Interviewer: The target is a 4Fe-4S Wbl-type domain-containing protein from Microbispora, with this sequence: MAQADSGCPGLHVAPEQPEHVAIRWMRETRRSVRARVMAHTCDHCALLAYELCASGGLLFVRRTDRTDKRPEVRETERLPDARARRLWTDLLLGKAR

The starting binder is an antibody Fv, numbered sequentially along each chain: VH: EVQLVQSGAEVKKPGSSVKVSCKASGGSFRRSYFSWVRQAPGQGLEWMGGITPISDYTNYAQKFQGRVTITADESTSTAYMELSSLRSEDTAVYYCARGEDNYLSLDYPFESWGQGTLVTVSS VL: NFMLTQPHSVSESPGKTVTISCTRSSGSIGDHSVYWYQQRPGSAPTTVIYRNKNRPSGVPDRFSGSIDSSSNSASLTISGLKTEDEADYYCQSFDGSLDEVVFGGGTKLTVL

In silico complex, binder last:
């Protein structure tokens, strides 16, 4: 008997909302490799995974896109804590993508 | 492009409150950043605060924290600014200004301005 | 937080060039974009420069903006001055640490 897929318990982004804000995704920098991951979405059941990262007292969001053979990594600008956390919340709710 | 039309002039007594409206037409209300800027007679521009309607995120100048409340109503495409505990030095023209929200530039460009609302506080 | 300092007034003759400075008191002028607004008497402000150097549609190319990292300042330059350029001019930037908009004190331009 095939078992139906259950919902993943990990953190997932909501579908894009109408008139959501487009995030400007930029090329990964070498300094980002050593950033501390503060929070992350599931990387098991979604091909796009997101991380809230800290580096040098600033925060940024990192996206890993696994839709192709070679994963593509993109980042936002380094942002002050309040702005980065607002962006993170909006990303999770589908208000920004 | 985006037009901003503000409510009419008001005369208020000290200690009361005023609520100024700013109705937007054109553009996307949800993707906007609305800001309130005032100008006392003969003085420069003074930023009071702003709102990003999609996130209901507000930011206020420290000077006005606790006295100003900025809100937005998506159903009417209208932003509001309410200033409480009015004093004579609050006599000014109050402008709303709008730009596109932009997480990545850490700036709030004001591409459109309302016509201004004169608020006079006198006993 | 920081301040943006502008000269209180500048004056120059029609046809000449004027430069209005906007100096940031602490931190780097390059941390955030600079915007310039023109306000004629009795009118709402209008944007004449956005993101340091760009002109909105309808703004003459005799208006230009620049950044000077060595003096920690932005400048608005108006060439070929016309009497209609007589107005107040404000620079604006952003304080990322406070999440606040910062205006300069304003400069009255008189065209003699």
């Amino acid at each position: 008997m095939a078992q139906a897929d259950s919902g993943c318990p990990g953190l997932h982004v909501a579908p894009e909302q109408p008139e959501h804000v487009a995030i400007r995704w930029m090329r990964e920098t070498r300094r980002s490799v050593r950033a501390r991951v503060m929070a992350h979405t599931c990387d098991h059941c979604a091909l796009l995974a997101y991380e809230l990262c800290a580096s040098g007292g600033l925060l940024f969001v990192r996206r890993t896109d696994r839709t192709d053979k070679r994963p593509e990594v993109r980042e936002t600008e380094r942002l002050p804590d309040a702005r980065a956390r607002r962006l993170w919340t909006d990303l999770l709710l589908g208000k920004a993508r | 492009e985006v037009q901003l039309v503000q409510s009419g002039a008001e005369v208020k007594k000290p200690g009361s409150s005023v609520k100024v409206s700013c109705k937007a037409s054109g553009g996307s209300f949800r993707r906007s950043y609305f800001s309130w800027v005032r100008q006392a007679p003969g003085q420069g521009l003074e930023w009071m605060g702003g709102i990003t309607p999609i996130s209901d995120y507000t930011n206020y100048a420290q000077k006005f924290q606790g006295r100003v409340t900025i809100t937005a109503d998506e159903s009417t495409s209208t932003a509001y600014m309410e200033l409480s505990s009015l004093r004579s030095e609050d006599t000014a023209v109050y402008y709303c200004a709008r730009g596109e929200d932009n997480y990545l530039s850490l700036d709030y460009p004001f591409e459109s301005w309302g016509q201004g609302t004169l608020v006079t506080v006198s006993s | 937080n920081f301040m943006l300092t502008q000269p209180h007034s500048v004056s120059e003759s029609p046809g000449k060039t004027v430069t209005i400075s906007c100096t940031r008191s602490s931190g780097s002028i390059g941390d955030h974009s600079v915007y310039w607004y023109q306000q004629r008497p009795g009118s709402a402000p209008t944007t004449v420069i956005y993101r340091n150097k760009n002109r909105p549609s309808g703004v003459p190319d005799r208006f230009s903006g620049s950044i000077d990292s060595s003096s920690n300042s932005a400048s608005l330059t108006i060439s070929g001055l016309k009497t209609e350029d007589e107005a107040d001019y404000y620079c604006q930037s952003f304080d990322g640490s406070l999440d606040e908009v910062v205006f300069g004190g304003g400069t009255k331009l008189t065209v003699l």

Where is the site?

Designer: It spans target loops around E19 to R24, E77 to P80 and K95, plus a helical stretch bearing R83, R86, L87 and D90. All structures and binding effects here are computed predictions, not laboratory measurements.

Interviewer: The first candidate combines heavy R30Y, R31Q and Y103K. How does it fare?

Designer: It is expected to be a much weaker binder than the start. Originally, heavy R30 hydrogen-bonds to target Q17 and P18, heavy R31 lies along target E19 to V21, and heavy Y103 rests on a hydrophobic patch while hydrogen-bonding to target D90. The candidate has no reliable pose, and no single mutation can be blamed.

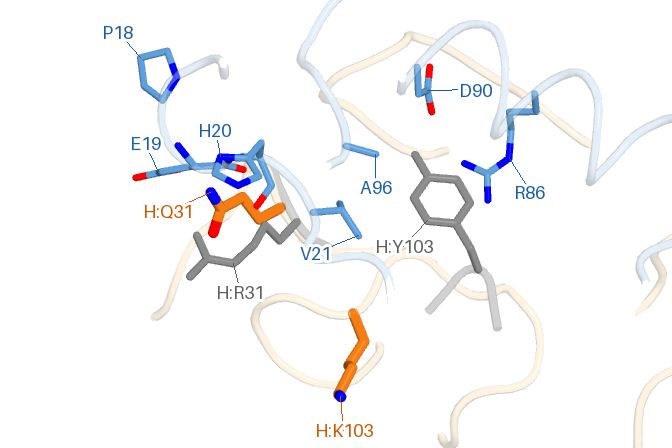
Heavy Y103K and R31Q are overlaid on the earlier pose near target E19, V21 and D90, with old side chains gray, new ones orange and target residues blue. Dashes in these pictures mark polar contacts in a single prediction; the text follows the consensus of the predictions, so the two can differ.

Interviewer: What about heavy Y57F, D101G and N102S?

Designer: This one is expected to be a stronger binder, and becomes the best design so far. Heavy Y57 touches only target R86, whereas phenylalanine also reaches A82 and R83, perhaps fitting the helix better without the hydroxyl. Heavy G101 gives up a faint contact with target V21, heavy S102 newly meets target R24, and heavy I54 leaves target H20. The credit cannot be divided among the mutations.

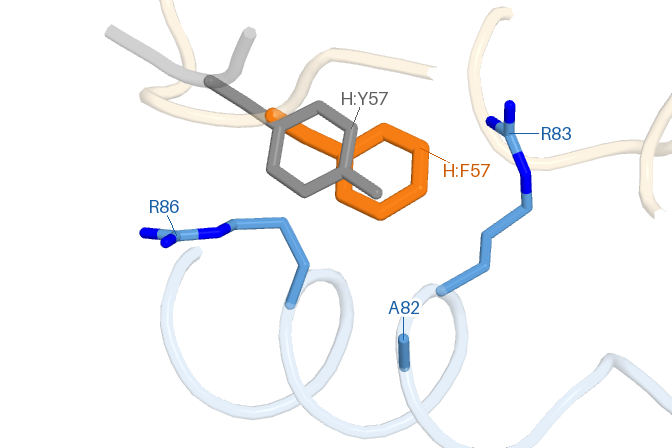
Heavy Y57F is shown with target A82, R83 and R86.

Interviewer: On that design, what do heavy R30Y, I54P and F57V do?

Designer: A much weaker binder is expected, so they are dropped. They alter heavy R30 beside target E19, heavy F57 on the helix, and heavy I54, whose backbone hydrogen-bonds to target K95. Proline might distort that backbone, but the new pose is too uncertain to tell.

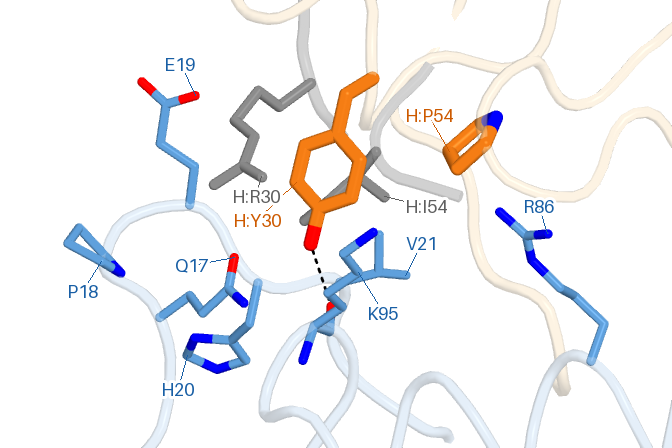
Heavy R30Y and I54P appear with target Q17, E19 and K95.

Interviewer: And heavy R30I alone?

Designer: That is expected to be a weaker binder, so arginine stays. Both side chains lie against target E19 in this comparison, leaving the result unexplained by contacts. Possibly a positive charge suits the neighboring glutamate better than a hydrocarbon does.

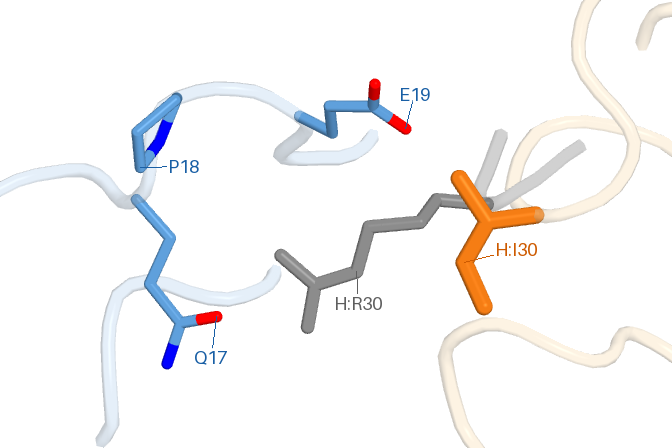
Heavy R30I is drawn beside target Q17, P18 and E19.

Interviewer: How about heavy R30Y, F57W and S102R?

Designer: The candidate is expected to be a far weaker binder than the best design so far. The replaced residues touch target E19, the helix and R24, respectively. Bulkier groups may crowd those surfaces, though no trustworthy pose emerges to show it.

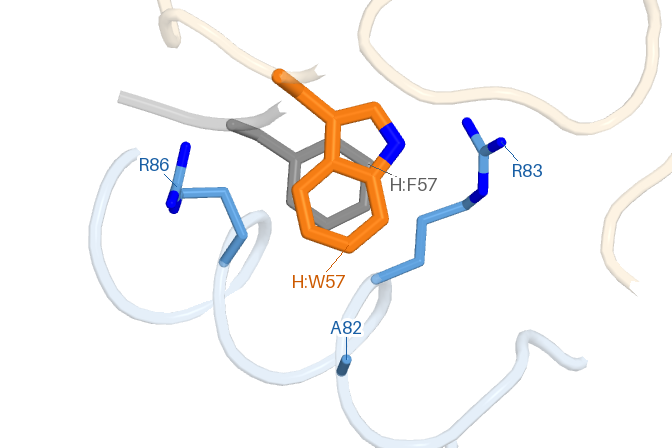
Heavy F57W is shown near target A82, R83 and R86.

Interviewer: What happens with heavy Y33I, I54G and Y108I?

Designer: Expect a much weaker binder; none is kept. Beforehand, heavy Y33 has no persistent target contact, the heavy I54 backbone bonds to target K95, and heavy Y108 hydrogen-bonds to target R83. Isoleucine lacks tyrosine's hydroxyl and glycine loosens a loop, but the candidate cannot be placed reliably enough to choose a cause.

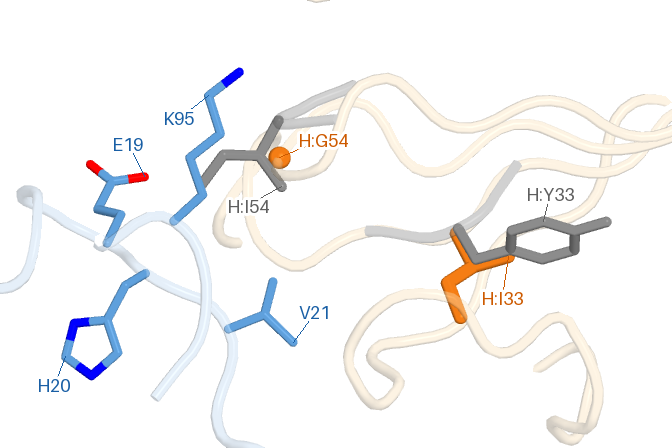
Heavy I54G and Y33I are overlaid on the earlier pose near target H20, V21 and K95.

Interviewer: Suppose heavy L104D comes with light F94Y and G96I?

Designer: Together they are expected to make a stronger binder, and all carry forward. Heavy L104 rests on target L87; the aspartate meets target I23 and hydrogen-bonds to the backbone of R24. Light G96 only grazes target P80, while isoleucine covers both P80 and L58, a plausible hydrophobic match. Light Y94 gains glancing contacts with target P80 and R83, and heavy L106 leaves P80. Either chain could supply the gain.

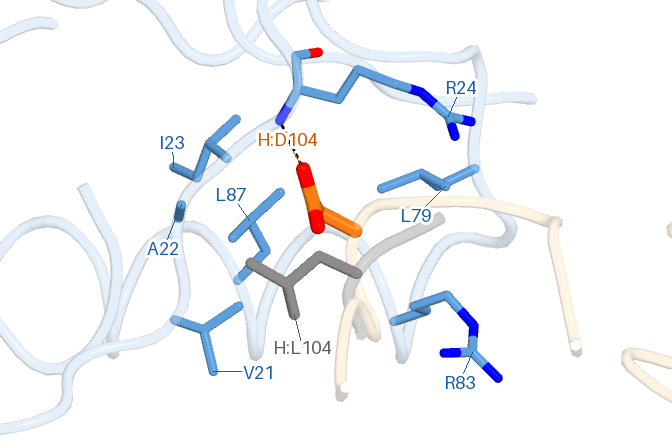
Heavy L104D appears with target I23, R24 and L87.

Interviewer: What does heavy S105R do from there?

Designer: It is expected to give a stronger binder, now the best design so far. The serine just brushes target E77. Arginine lies against target R24, and the backbone of heavy L106 gains a hydrogen bond to target E77. Neighboring positive charges normally repel, so the packing and new bond presumably outweigh that cost.

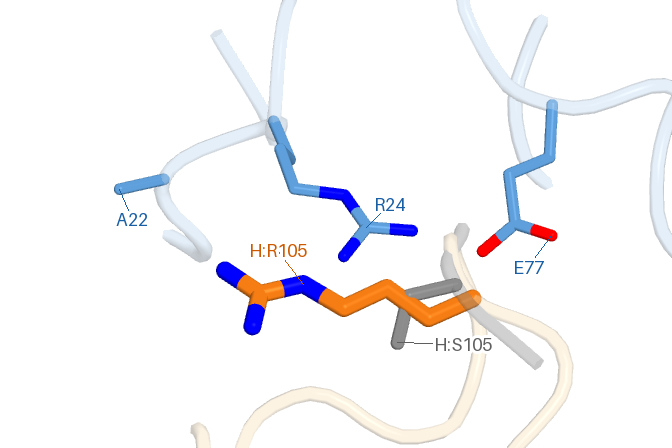
Heavy S105R is drawn with target A22, R24 and E77.

Interviewer: And heavy R105S with light G30D and E100A?

Designer: That candidate is expected to be a weaker binder and is set aside. Heavy S105 only skims target R24 and E77, and the hydrogen bonds from heavy S55 to target D90 and heavy Y103 to target R83 disappear. Neither light position has a lasting target contact before or after. Given the result for heavy S105R alone, its reversal is the likely cause.

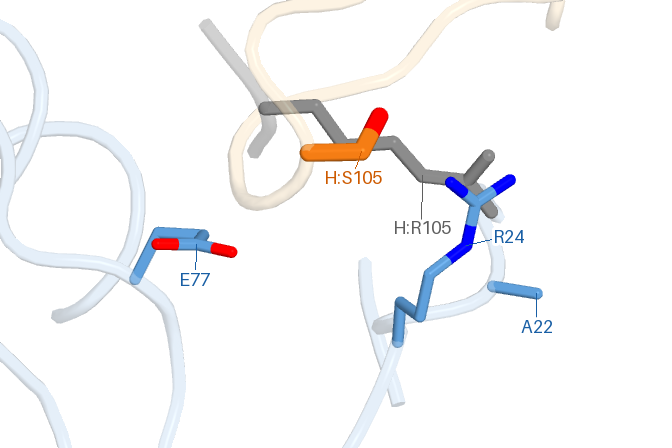
Heavy R105S is shown beside target A22, R24 and E77.

Interviewer: What comes of heavy I54H and L106Y with light D99K?

Designer: A far weaker binder is expected. In the best design so far, heavy I54 holds target K95, heavy L106 sits against target E77 and L79, and light D99 forms a salt bridge with target R83. Lysine could turn that attraction into repulsion, but with no dependable pose, the heavy mutations remain suspects too.

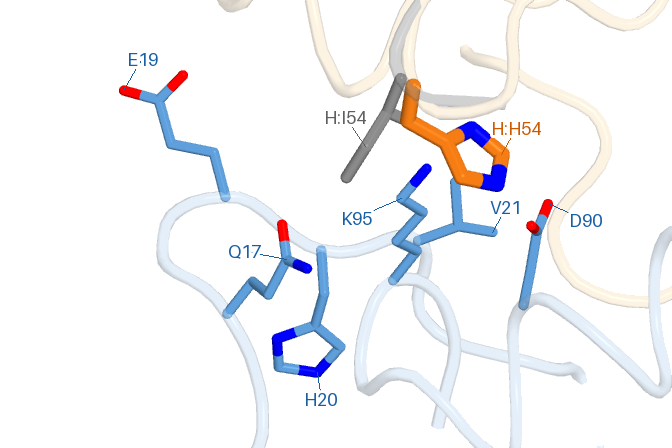
Heavy I54H is overlaid on the earlier pose near target H20, V21 and K95.

Interviewer: What about light E100A by itself?

Designer: It is expected to be about as strong a binder, and is not adopted. Neither glutamate nor alanine steadily touches the target, which suggests this charge matters little at the interface.

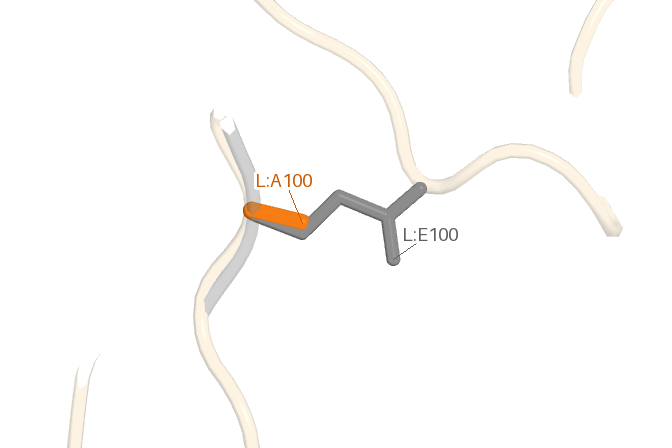
Light E100A is shown with no target residue close enough to draw.

Interviewer: How do heavy S28G, D56R and Y103F fare?

Designer: They are expected to produce a much weaker binder. The pose changes, heavy G28 lacks serine's hydrogen bond to target E19, and heavy R56 loses aspartate's faint touch on target R86. Heavy F103 still lies on the helix, but leaves target V21 and bonds to D90 through backbone. The missing tyrosine hydroxyl may matter, though this candidate does not isolate it.

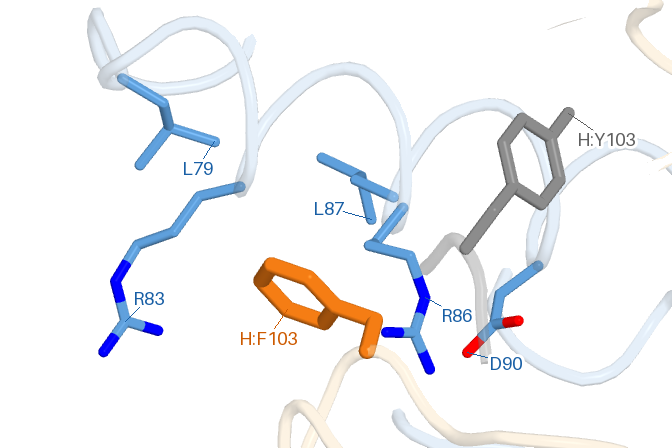
Heavy Y103F appears near target R86, L87 and D90, with the old binder overlaid on the new pose.

Interviewer: And heavy R30S and F57Y with light V101Y?

Designer: This is expected to be a much weaker binder too. In the best design so far, heavy R30 hydrogen-bonds to target Q17 and the P18 backbone; serine merely grazes E19. Heavy S28, I54 and S55 also lose hydrogen bonds, despite some added packing nearby. Heavy Y57 keeps the ring's helix contacts and adds target A82, while light Y101 just reaches target R83. The lost polar contacts seem the likeliest explanation.

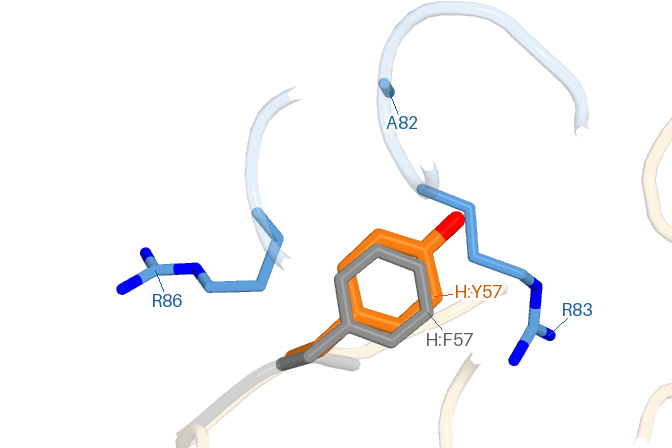
Heavy F57Y is drawn with target A82, R83 and R86.

Interviewer: What if heavy F57G is the only mutation?

Designer: The expectation is a far weaker binder. Phenylalanine lies against target R83 and R86, whereas glycine scarcely reaches R86. Heavy D104 trades target L87 for R24 and T76, and heavy S55 and L106 lose their hydrogen bonds to target D90 and E77. The ring therefore seems to steady the wider interface as well as supplying its own packing.

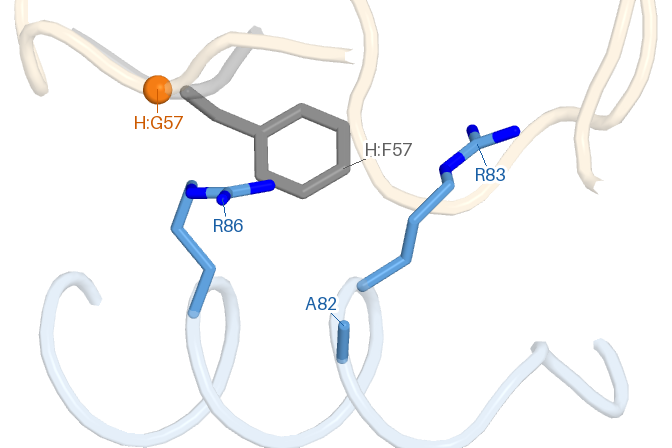
Heavy F57G is shown beside target A82, R83 and R86.

Interviewer: Consider heavy S55N, F57Y and Y103M. What follows?

Designer: That combination is expected to be a much weaker binder. All the replaced residues engage the target helix, with heavy S55 and Y103 both hydrogen-bonding to target D90. Methionine has neither ring nor hydroxyl, which may contribute, but the candidate's placement is too doubtful to read new contacts.

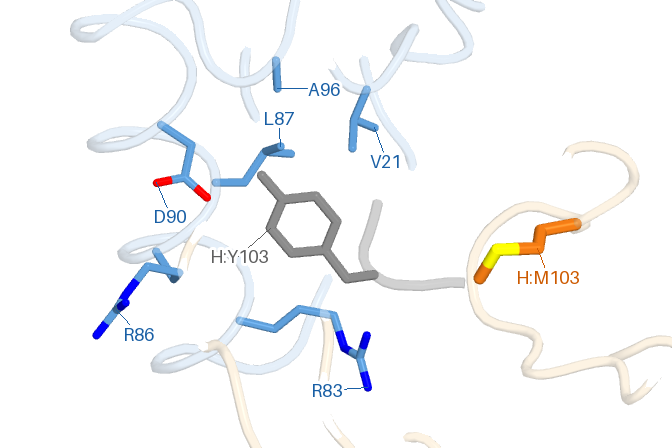
Heavy Y103M is overlaid on the earlier pose near target V21, L87 and D90.

Interviewer: What about heavy Y103F and R105Y with light Y94F?

Designer: Again, a much weaker binder is expected. The pose shifts: heavy F103 leaves the helix for target A22 and R24, while heavy Y105 moves from R24 to target L79, L87 and A96 and bonds to D90. Light F94 loses its slight contacts. Heavy D104 gains a salt bridge to target R24 but loses its bond to that backbone. Apparently, a tyrosine reaching target D90 from elsewhere cannot make up for the rearrangement.

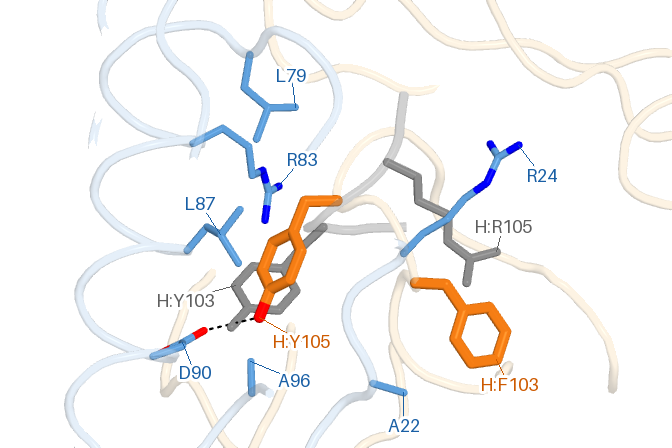
Heavy R105Y and Y103F appear with target A22, R24, L87 and D90.

Interviewer: And heavy F57L alone?

Designer: It is expected to be a weaker binder, so phenylalanine stays. Leucine keeps contact with target R86 but not R83, and the bonds from heavy S55 to target D90 and heavy Y103 to target R83 are lost. The penalty is smaller than with glycine, suggesting that hydrophobic bulk does part of the flat ring's job.

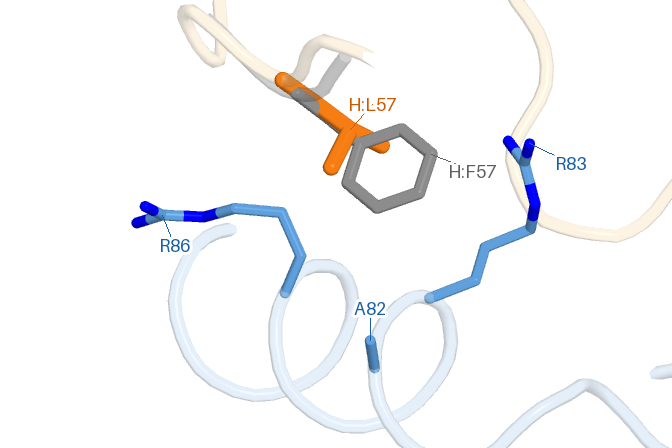
Heavy F57L is drawn near target A82, R83 and R86.

Interviewer: Which design is best overall?

Designer: The one carrying heavy Y57F, D101G, N102S, L104D and S105R with light F94Y and G96I. It is expected to be a much stronger binder than the start, with a confidently predicted interface. Its sequence is: VH: EVQLVQSGAEVKKPGSSVKVSCKASGGSFRRSYFSWVRQAPGQGLEWMGGITPISDFTNYAQKFQGRVTITADESTSTAYMELSSLRSEDTAVYYCARGEGSYDRLDYPFESWGQGTLVTVSS VL: NFMLTQPHSVSESPGKTVTISCTRSSGSIGDHSVYWYQQRPGSAPTTVIYRNKNRPSGVPDRFSGSIDSSSNSASLTISGLKTEDEADYYCQSYDISLDEVVFGGGTKLTVL

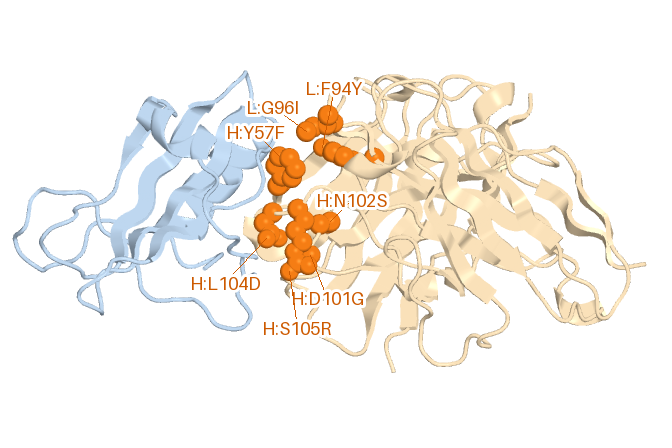
The whole final complex shows the target in pale blue, the binder in pale orange and side chains differing from the start as orange spheres.

Interviewer: So what does this target want from a binder?

Designer: Single mutations give the clearest guidance. The predictions favor phenylalanine at heavy 57 against target R83 and R86, arginine at heavy 30 beside target Q17 to E19, and arginine at heavy 105 against target R24, despite the like charge.

With less certainty, since the evidence comes from combinations, they favor the hydroxyl-bearing heavy Y103 and S55 at target D90, heavy D104 at the target R24 backbone, and hydrophobic light I96 on target L58 and P80. They also favor keeping acidic light D99 and heavy Y108 at target R83, heavy S28 and R31 at target E19, and the aliphatic heavy I54 and L106 at target K95 and E77.

They disfavor shrinking heavy 57, replacing heavy R30 with an uncharged residue, and changing several established contacts at once.